Target, an Hpt domain-containing protein from Nitrosomonadales: MIDANTEGLRENGRQTSATAPVDVNVLKKLVGDDEAMIRELLHEFRLSSSGIAAELRAACAAGQATAAGALAHKLKSPARSVGALALGELCEKMEKAGKAGDTATLTMLLAGFELELAGVERFLEGRLS

Starting design, a 71-residue minibinder: SERRERNKRIAARLISFPLKAYLELDDDDIETLFEFFRRVAVRIGKDEGIDVELFDRLRREQIARIRAANQ

This is the structural model for those sequences.
Amino acid sequence: MIDANTEGLRENGRQTSATAPVDVNVLKKLVGDDEAMIRELLHEFRLSSSGIAAELRAACAAGQATAAGALAHKLKSPARSVGALALGELCEKMEKAGKAGDTATLTMLLAGFELELAGVERFLEGRLS
Amino acid sequence: SERRERNKRIAARLISFPLKAYLELDDDDIETLFEFFRRVAVRIGKDEGIDVELFDRLRREQIARIRAANQ
């Protein structure tokens, strides 16, 4: 009975579409099959997420919990709209921690946010090339 | 006039995207989504393209139509 537990303990990351860094089908439901429009939205998201992440890092380093929460809020809905759903979930958690003034939780969440964002950036680079 | 009509079509397309999510999001969340799409509209419109005022006017008109249709 250990093979099922071994499989559960060691998932292959993005083996299901629900764990992919960006689910482009979410965006297709919003804009249809317009590849040019999809690429413009993904390009804007790449720029927005990079800029907000830099500000978010700075706010967390400065202990500015309210500012960090507001920055996470700004990214949350755009992330969900382009199909970066795991990133959107991290944004929601950081927003809540920021509203609570919980700088310790923000610091922990930032590490996961950076890892998830790196995966998103890698996907976008391949998708937009 | 042809440039204006093209810009209106682009703005209408971009507004339709966040409107699909409008009734599912609270006001703060929909605002950040519209701001994101507004940035796309400004960039796609180039230097003669969609201005913020046109985008916001069409947004308000479409929201009013949705509210009236839901009555």

The target site is mostly helical. A hydrophobic patch including Met37, Leu41, Phe45, Pro78 and Val82 lies alongside acidic Asp34, Glu40 and Glu44 and polar His73 and Ser77. All structures and binding changes here are computed, not measured in the lab.

## Step 1

Problem: Binder Leu33 rests on target Ser77, and binder Phe36 nestles among target Leu41, Glu44, Phe45, Pro78 and Val82. What are L33E and F36D likely to do to binding?

Solution: They are predicted to diminish it greatly. No reliable complex emerges, plausibly because burying charge against a hydrophobic patch is costly. The starting design remains the incumbent, the best so far.

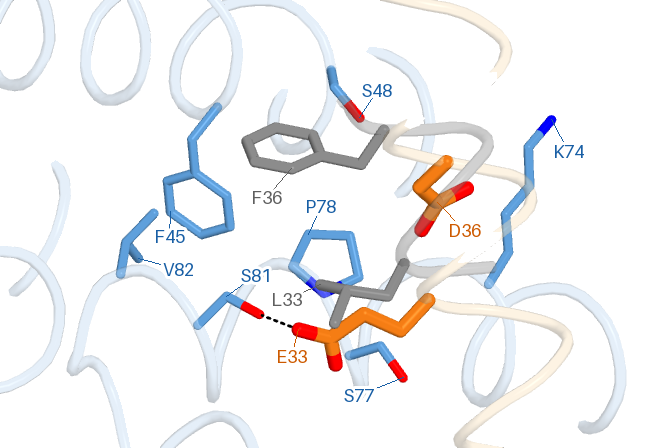
F36D and L33E (old side chains gray, new orange), with target Phe45, Ser77 and Pro78 in blue. Each close-up shows one of several predicted models, with close polar atoms joined by dashes; only those that persist from model to model count as bonds in the text.

## Step 2

Problem: Binder loop residue Asp28 makes a backbone hydrogen bond to target His73. Does D28R, with L33N beside target Ser77, reduce binding?

Solution: No, predicted binding holds, though neither mutation is kept. Asn33 hydrogen-bonds to target Ser81. Arg28 pairs with target Glu95 but nears positive Lys99, so gains and costs may cancel.

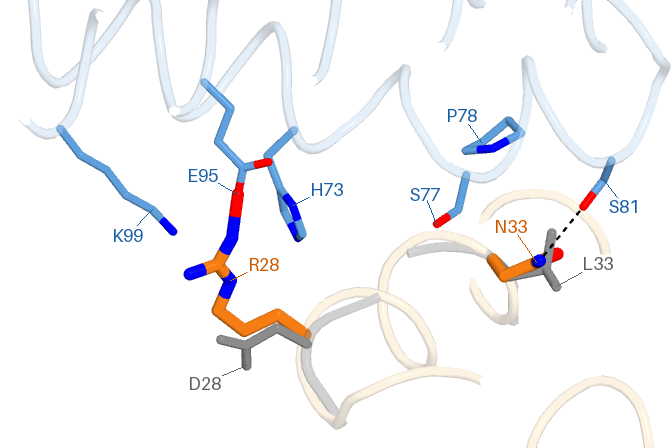
L33N and D28R with target His73, Ser81, Glu95 and Lys99.

## Step 3

Problem: Binder Phe17, in helix 1, touches target Leu30, while binder Arg39, in helix 2, meets target Glu44 and Ser48. How should F17Y with R39Y rank against the incumbent?

Solution: Far below it in predicted binding. Tyr17 only grazes Leu30 and Tyr39 finds no steady partner; either loss could be responsible.

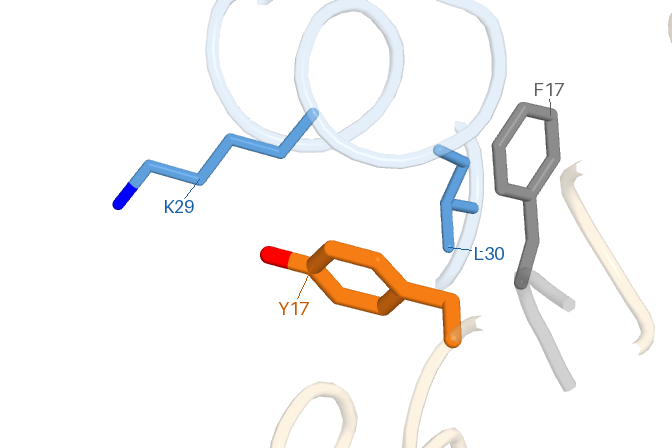
F17Y with target Lys29 and Leu30, the old binder overlaid on the new pose.

## Step 4

Problem: Binder Leu14 lies against target Met37, and binder Phe36 covers the hydrophobic patch. Do L14M and F36N make a stronger binder?

Solution: No, a much weaker one is predicted, with no dependable pose. Small, polar asparagine probably cannot replace the ring's packing.

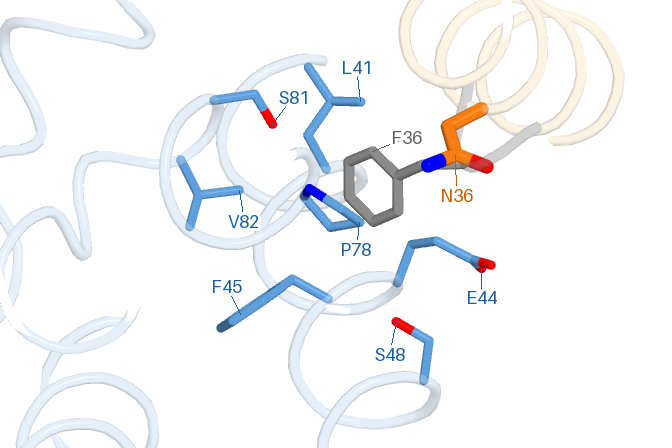
F36N with target Leu41, Phe45, Pro78 and Val82.

## Step 5

Problem: Binder Arg43 forms salt bridges with target Glu40 and Glu44, and binder Arg39 also touches Glu44. What are R39Q and R43I likely to do?

Solution: They are expected to diminish binding sharply. The binder cannot be placed with confidence, perhaps because both positive charges facing these glutamates are gone.

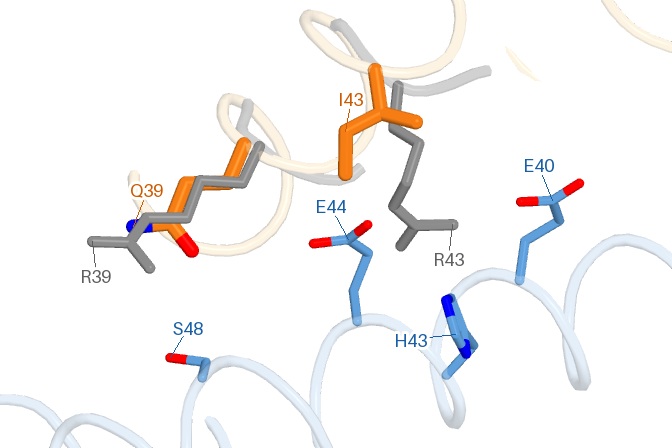
R43I and R39Q with target Glu40, Glu44 and Ser48.

## Step 6

Problem: Binder Lys20 has no steady target contact, unlike Phe36 on the patch. Do K20W and F36M reduce binding?

Solution: Yes, the predicted loss is large, and the pose is uncertain. Flexible methionine may fit worse than a flat ring despite being hydrophobic, though Trp20 could share the blame.

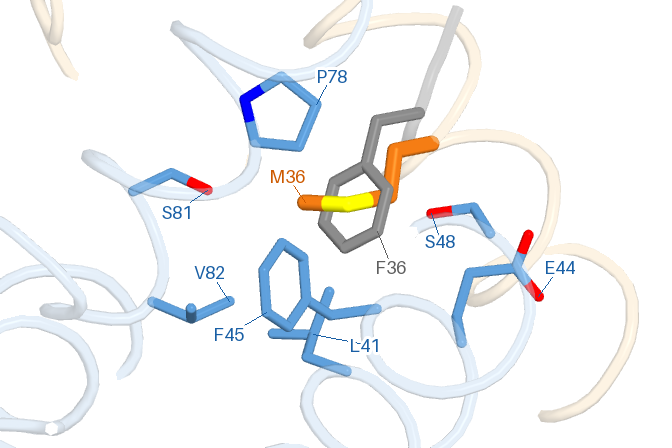
F36M with target Leu41, Phe45, Pro78 and Val82.

## Step 7

Problem: Binder Phe17 leans on target Leu30, while binder Glu35 has no steady partner. Where should F17G with E35D rank?

Solution: Above the incumbent in predicted binding, so both mutations carry forward. Gly17 hardly reaches Leu30 and Asp35 stays unengaged, but binder Arg13, Leu14 and Val40 gain contacts with target Met37, Leu41 and Glu40, respectively. Removing the ring may let the helices settle closer, although neither mutation is tested alone.

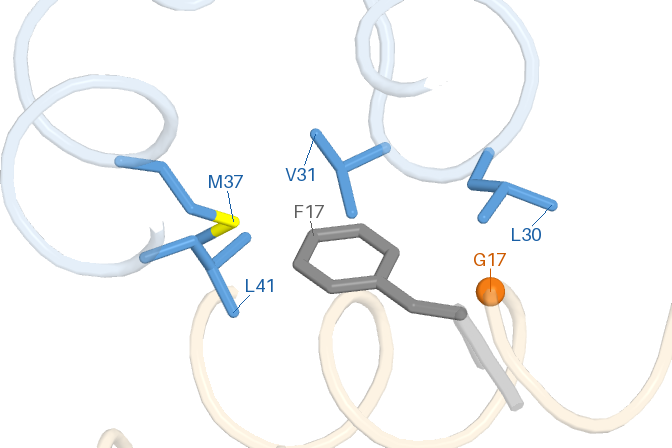
F17G with target Leu30, Val31, Met37 and Leu41.

## Step 8

Problem: Binder Asp29, in the loop, hydrogen-bonds to target His73 and Ser77 and pairs with Lys76. Binder Arg43 bridges the target glutamates. Is the D29V and R43L variant stronger?

Solution: No, it is predicted to be far weaker, without a trustworthy pose. Hydrocarbon side chains cannot form salt bridges, a likely cause.

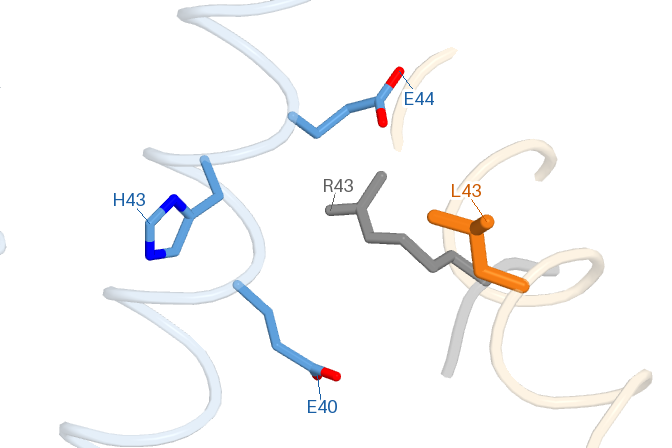
R43L with target Glu40, His43 and Glu44.

## Step 9

Problem: D29T and R43N put polar side chains at the same salt-bridging positions. What is the likely effect?

Solution: Predicted binding is much weaker, again with no settled complex. Polarity alone apparently cannot replace the lost charge or reach.

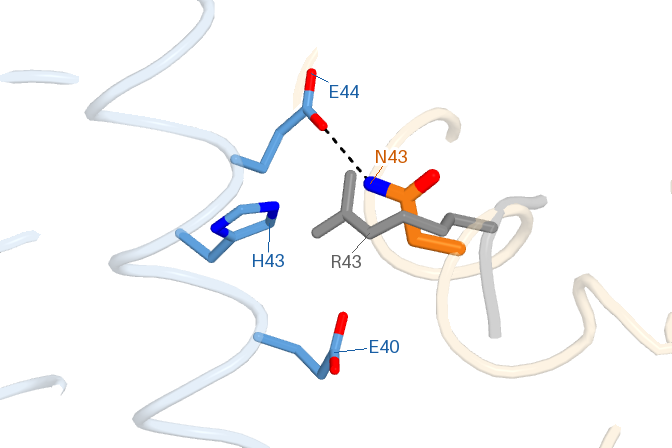
R43N with target Glu40, His43 and Glu44.

## Step 10

Problem: Binder Arg13 pairs with target Asp34 and lies across Val31 and Met37; binder Ile44 touches target Glu40. Do R13I and I44H reduce binding?

Solution: Yes, severely in the prediction. His44 hydrogen-bonds to Glu40, but Ile13 moves to target Leu30 and binder Leu14 loses its packing. Losing the salt bridge may let helix 1 slip.

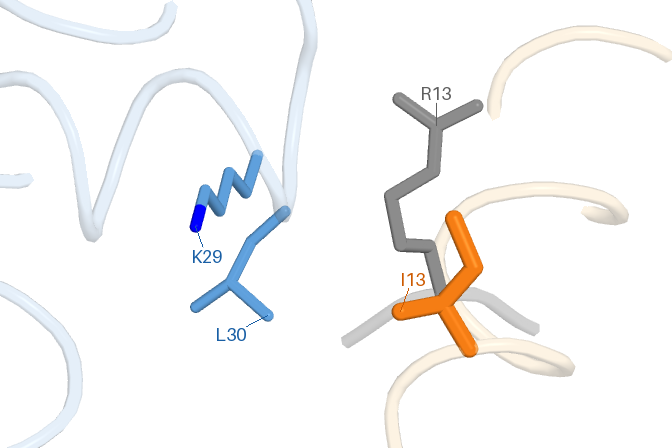
R13I with target Lys29 and Leu30, the old binder overlaid on the new pose.

## Step 11

Problem: Binder Phe37 contacts target Val31 and Leu41, while binder Arg13 pairs with target Asp34. How should R13D with F37W rank?

Solution: Below the incumbent in modelled binding. Trp37 keeps both partners, so the likelier cause is repulsion between the new Asp13 and target Asp34.

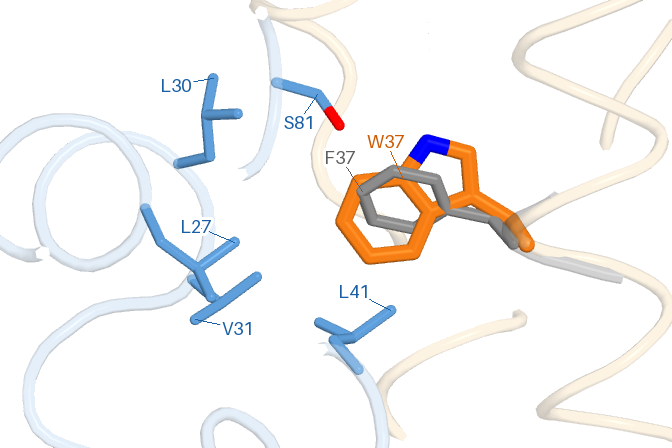
F37W with target Leu30, Val31 and Leu41.

## Step 12

Problem: Binder Lys20 now touches target Leu30 and hydrogen-bonds to the backbone of target Lys29. Binder Val40 meets target Glu40, Leu41 and Glu44. Do K20P and V40T make a stronger binder?

Solution: No, a weaker one is expected. Thr40 keeps its neighbors, but Pro20 loses its contacts, and the binder loop loses its hydrogen bonds to target His73. Proline may distort helix 1.

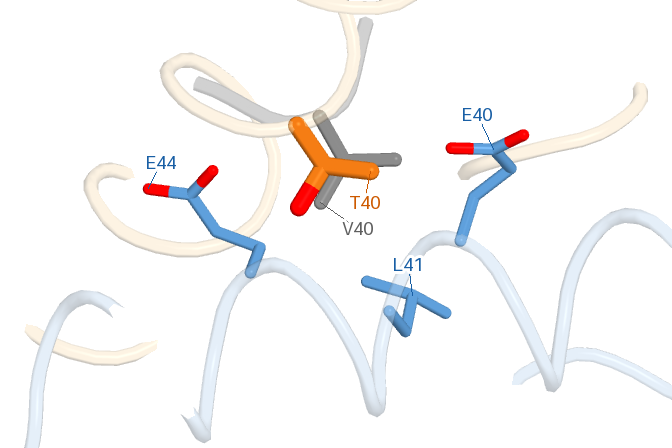
V40T with target Glu40, Leu41 and Glu44.

## Step 13

Problem: Binder Phe36 sits on the patch and Arg43 on the target glutamates. What are F36H and R43W likely to do?

Solution: They greatly diminish modelled binding, leaving no credible pose. Histidine may be too polar for the patch, and tryptophan offers the glutamates no charge.

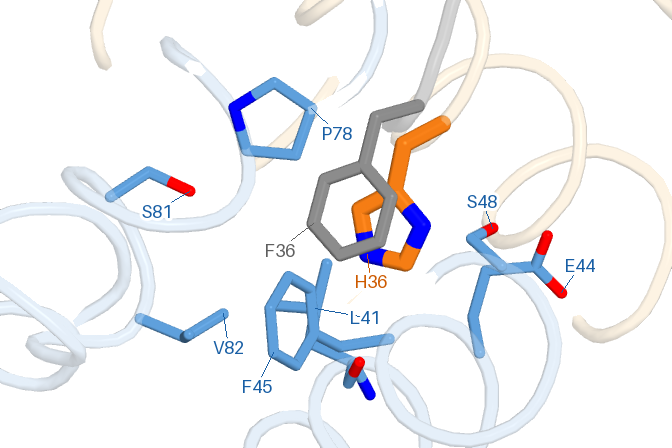
F36H with target Leu41, Phe45 and Pro78, the variant overlaid on the earlier pose.

## Step 14

Problem: Binder Arg39 and Arg43 both now pair with target Glu44, and Arg43 also holds target Glu40. Do R39E and R43K reduce binding?

Solution: Yes, predicted binding falls. Lys43 keeps the Glu44 bridge but loses Glu40, while Glu39 brings negative charge beside Glu44. Both plausibly contribute.

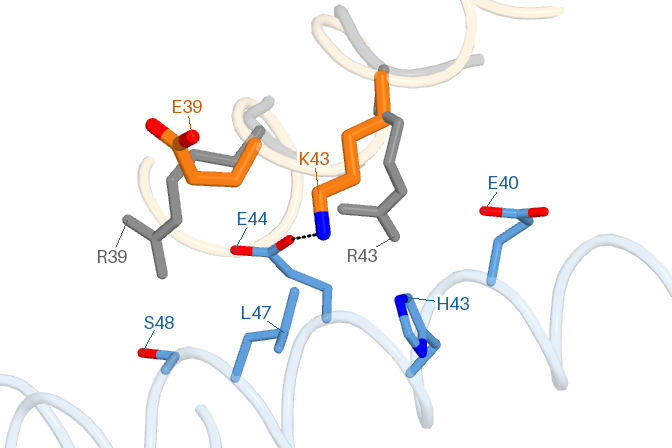
R43K and R39E with target Glu40, Glu44 and Ser48.

## Step 15

Problem: Binder Leu14 touches target Met37 and Leu41; binder Asp29 engages target His73, Lys76 and Ser77. Where should L14A with D29H rank?

Solution: Far below the incumbent in predicted binding, with no reliable placement. Alanine probably gives up packing, and histidine the salt bridge.

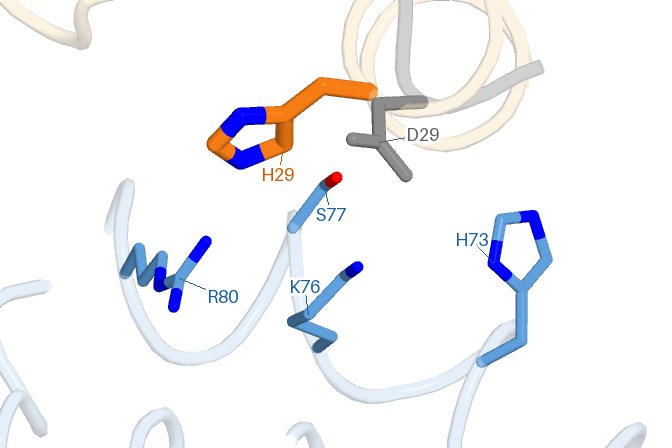
D29H with target His73, Lys76 and Ser77.

## Step 16

Problem: Binder Leu25 just brushes target Ser77, against which binder Leu33 sits. Is the L25R and L33Y variant stronger?

Solution: Yes, it is predicted to be stronger and becomes the incumbent. Arg25 has no steady partner, Tyr33 only skims target Leu30, Ser77 and Ser81, and binder Asp29 loses its salt bridge. These contacts do not explain the gain.

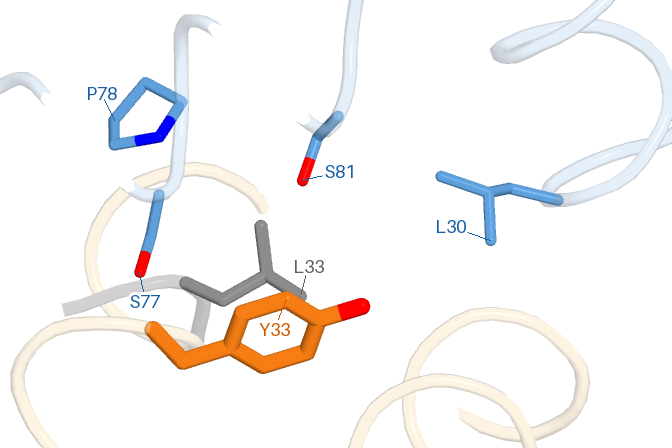
L33Y with target Leu30, Ser77 and Ser81.

## Step 17

Problem: Neither binder Leu23, in helix 1, nor Gly49, in a loop, steadily touches the target. What are L23A and G49D likely to do?

Solution: They are predicted to diminish binding greatly. Neither new residue engages the target, and contacts are even gained elsewhere, so the interface offers no explanation. The binder's own fold may suffer.

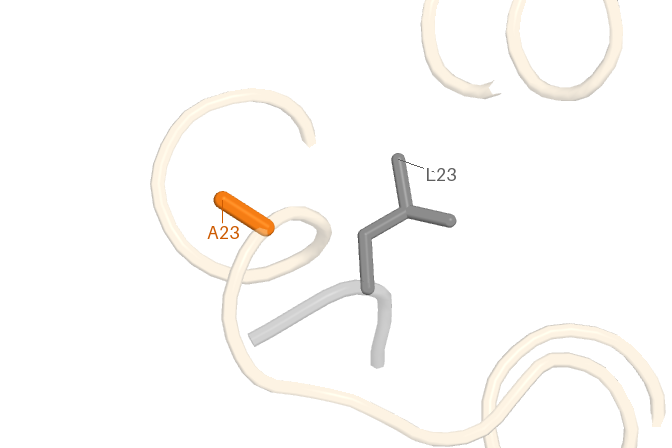
L23A, the old binder overlaid on the new pose, with no target residue close enough to draw.

## Step 18

Problem: In helix 2, binder Glu31 has no steady partner and Thr32 touches target His73. Do E31V and T32P reduce binding?

Solution: Yes, the predicted drop is large. Val31 stays unengaged and Pro32 meets target Lys74 instead. Proline, lacking a backbone amide hydrogen, may reshape this part of the helix.

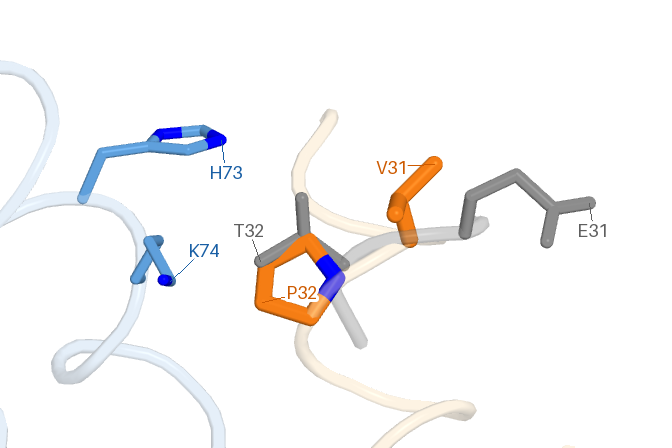
T32P and E31V with target His73 and Lys74.

## What the target wants

The best design comes from step 16 and carries F17G, L25R, L33Y and E35D. It has a confidently modelled interface and is predicted to bind far better than the start.

Final sequence: SERRERNKRIAARLISGPLKAYLERDDDDIETYFDFFRRVAVRIGKDEGIDVELFDRLRREQIARIRAANQ

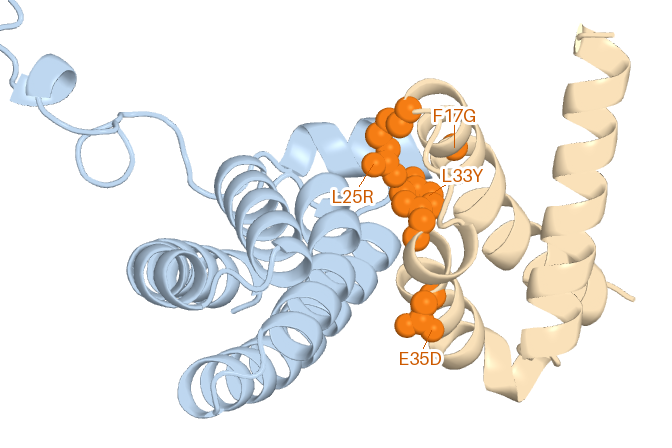
The final complex, target pale blue and binder pale orange, with mutated side chains as orange spheres.

The predictions favor a hydrophobic center: binder Phe36 on the target patch, with binder Leu14, Phe37 and Val40 around target Leu41. They favor arginines facing the target's acids, at binder position 13 for Asp34, 39 for Glu44, and 43 for Glu40 and Glu44. Small, polar Asp29 and Thr32 on the binder meet target His73. Position 33 accepts varied uncharged side chains, and position 17 needs no ring.

Because mutations come in pairs, individual roles remain inferences. Still, the predictions argue against replacing binder Phe36 or Asp29, removing or reversing those positive charges, putting proline in the helices, or assuming that residues without target contacts are free to change.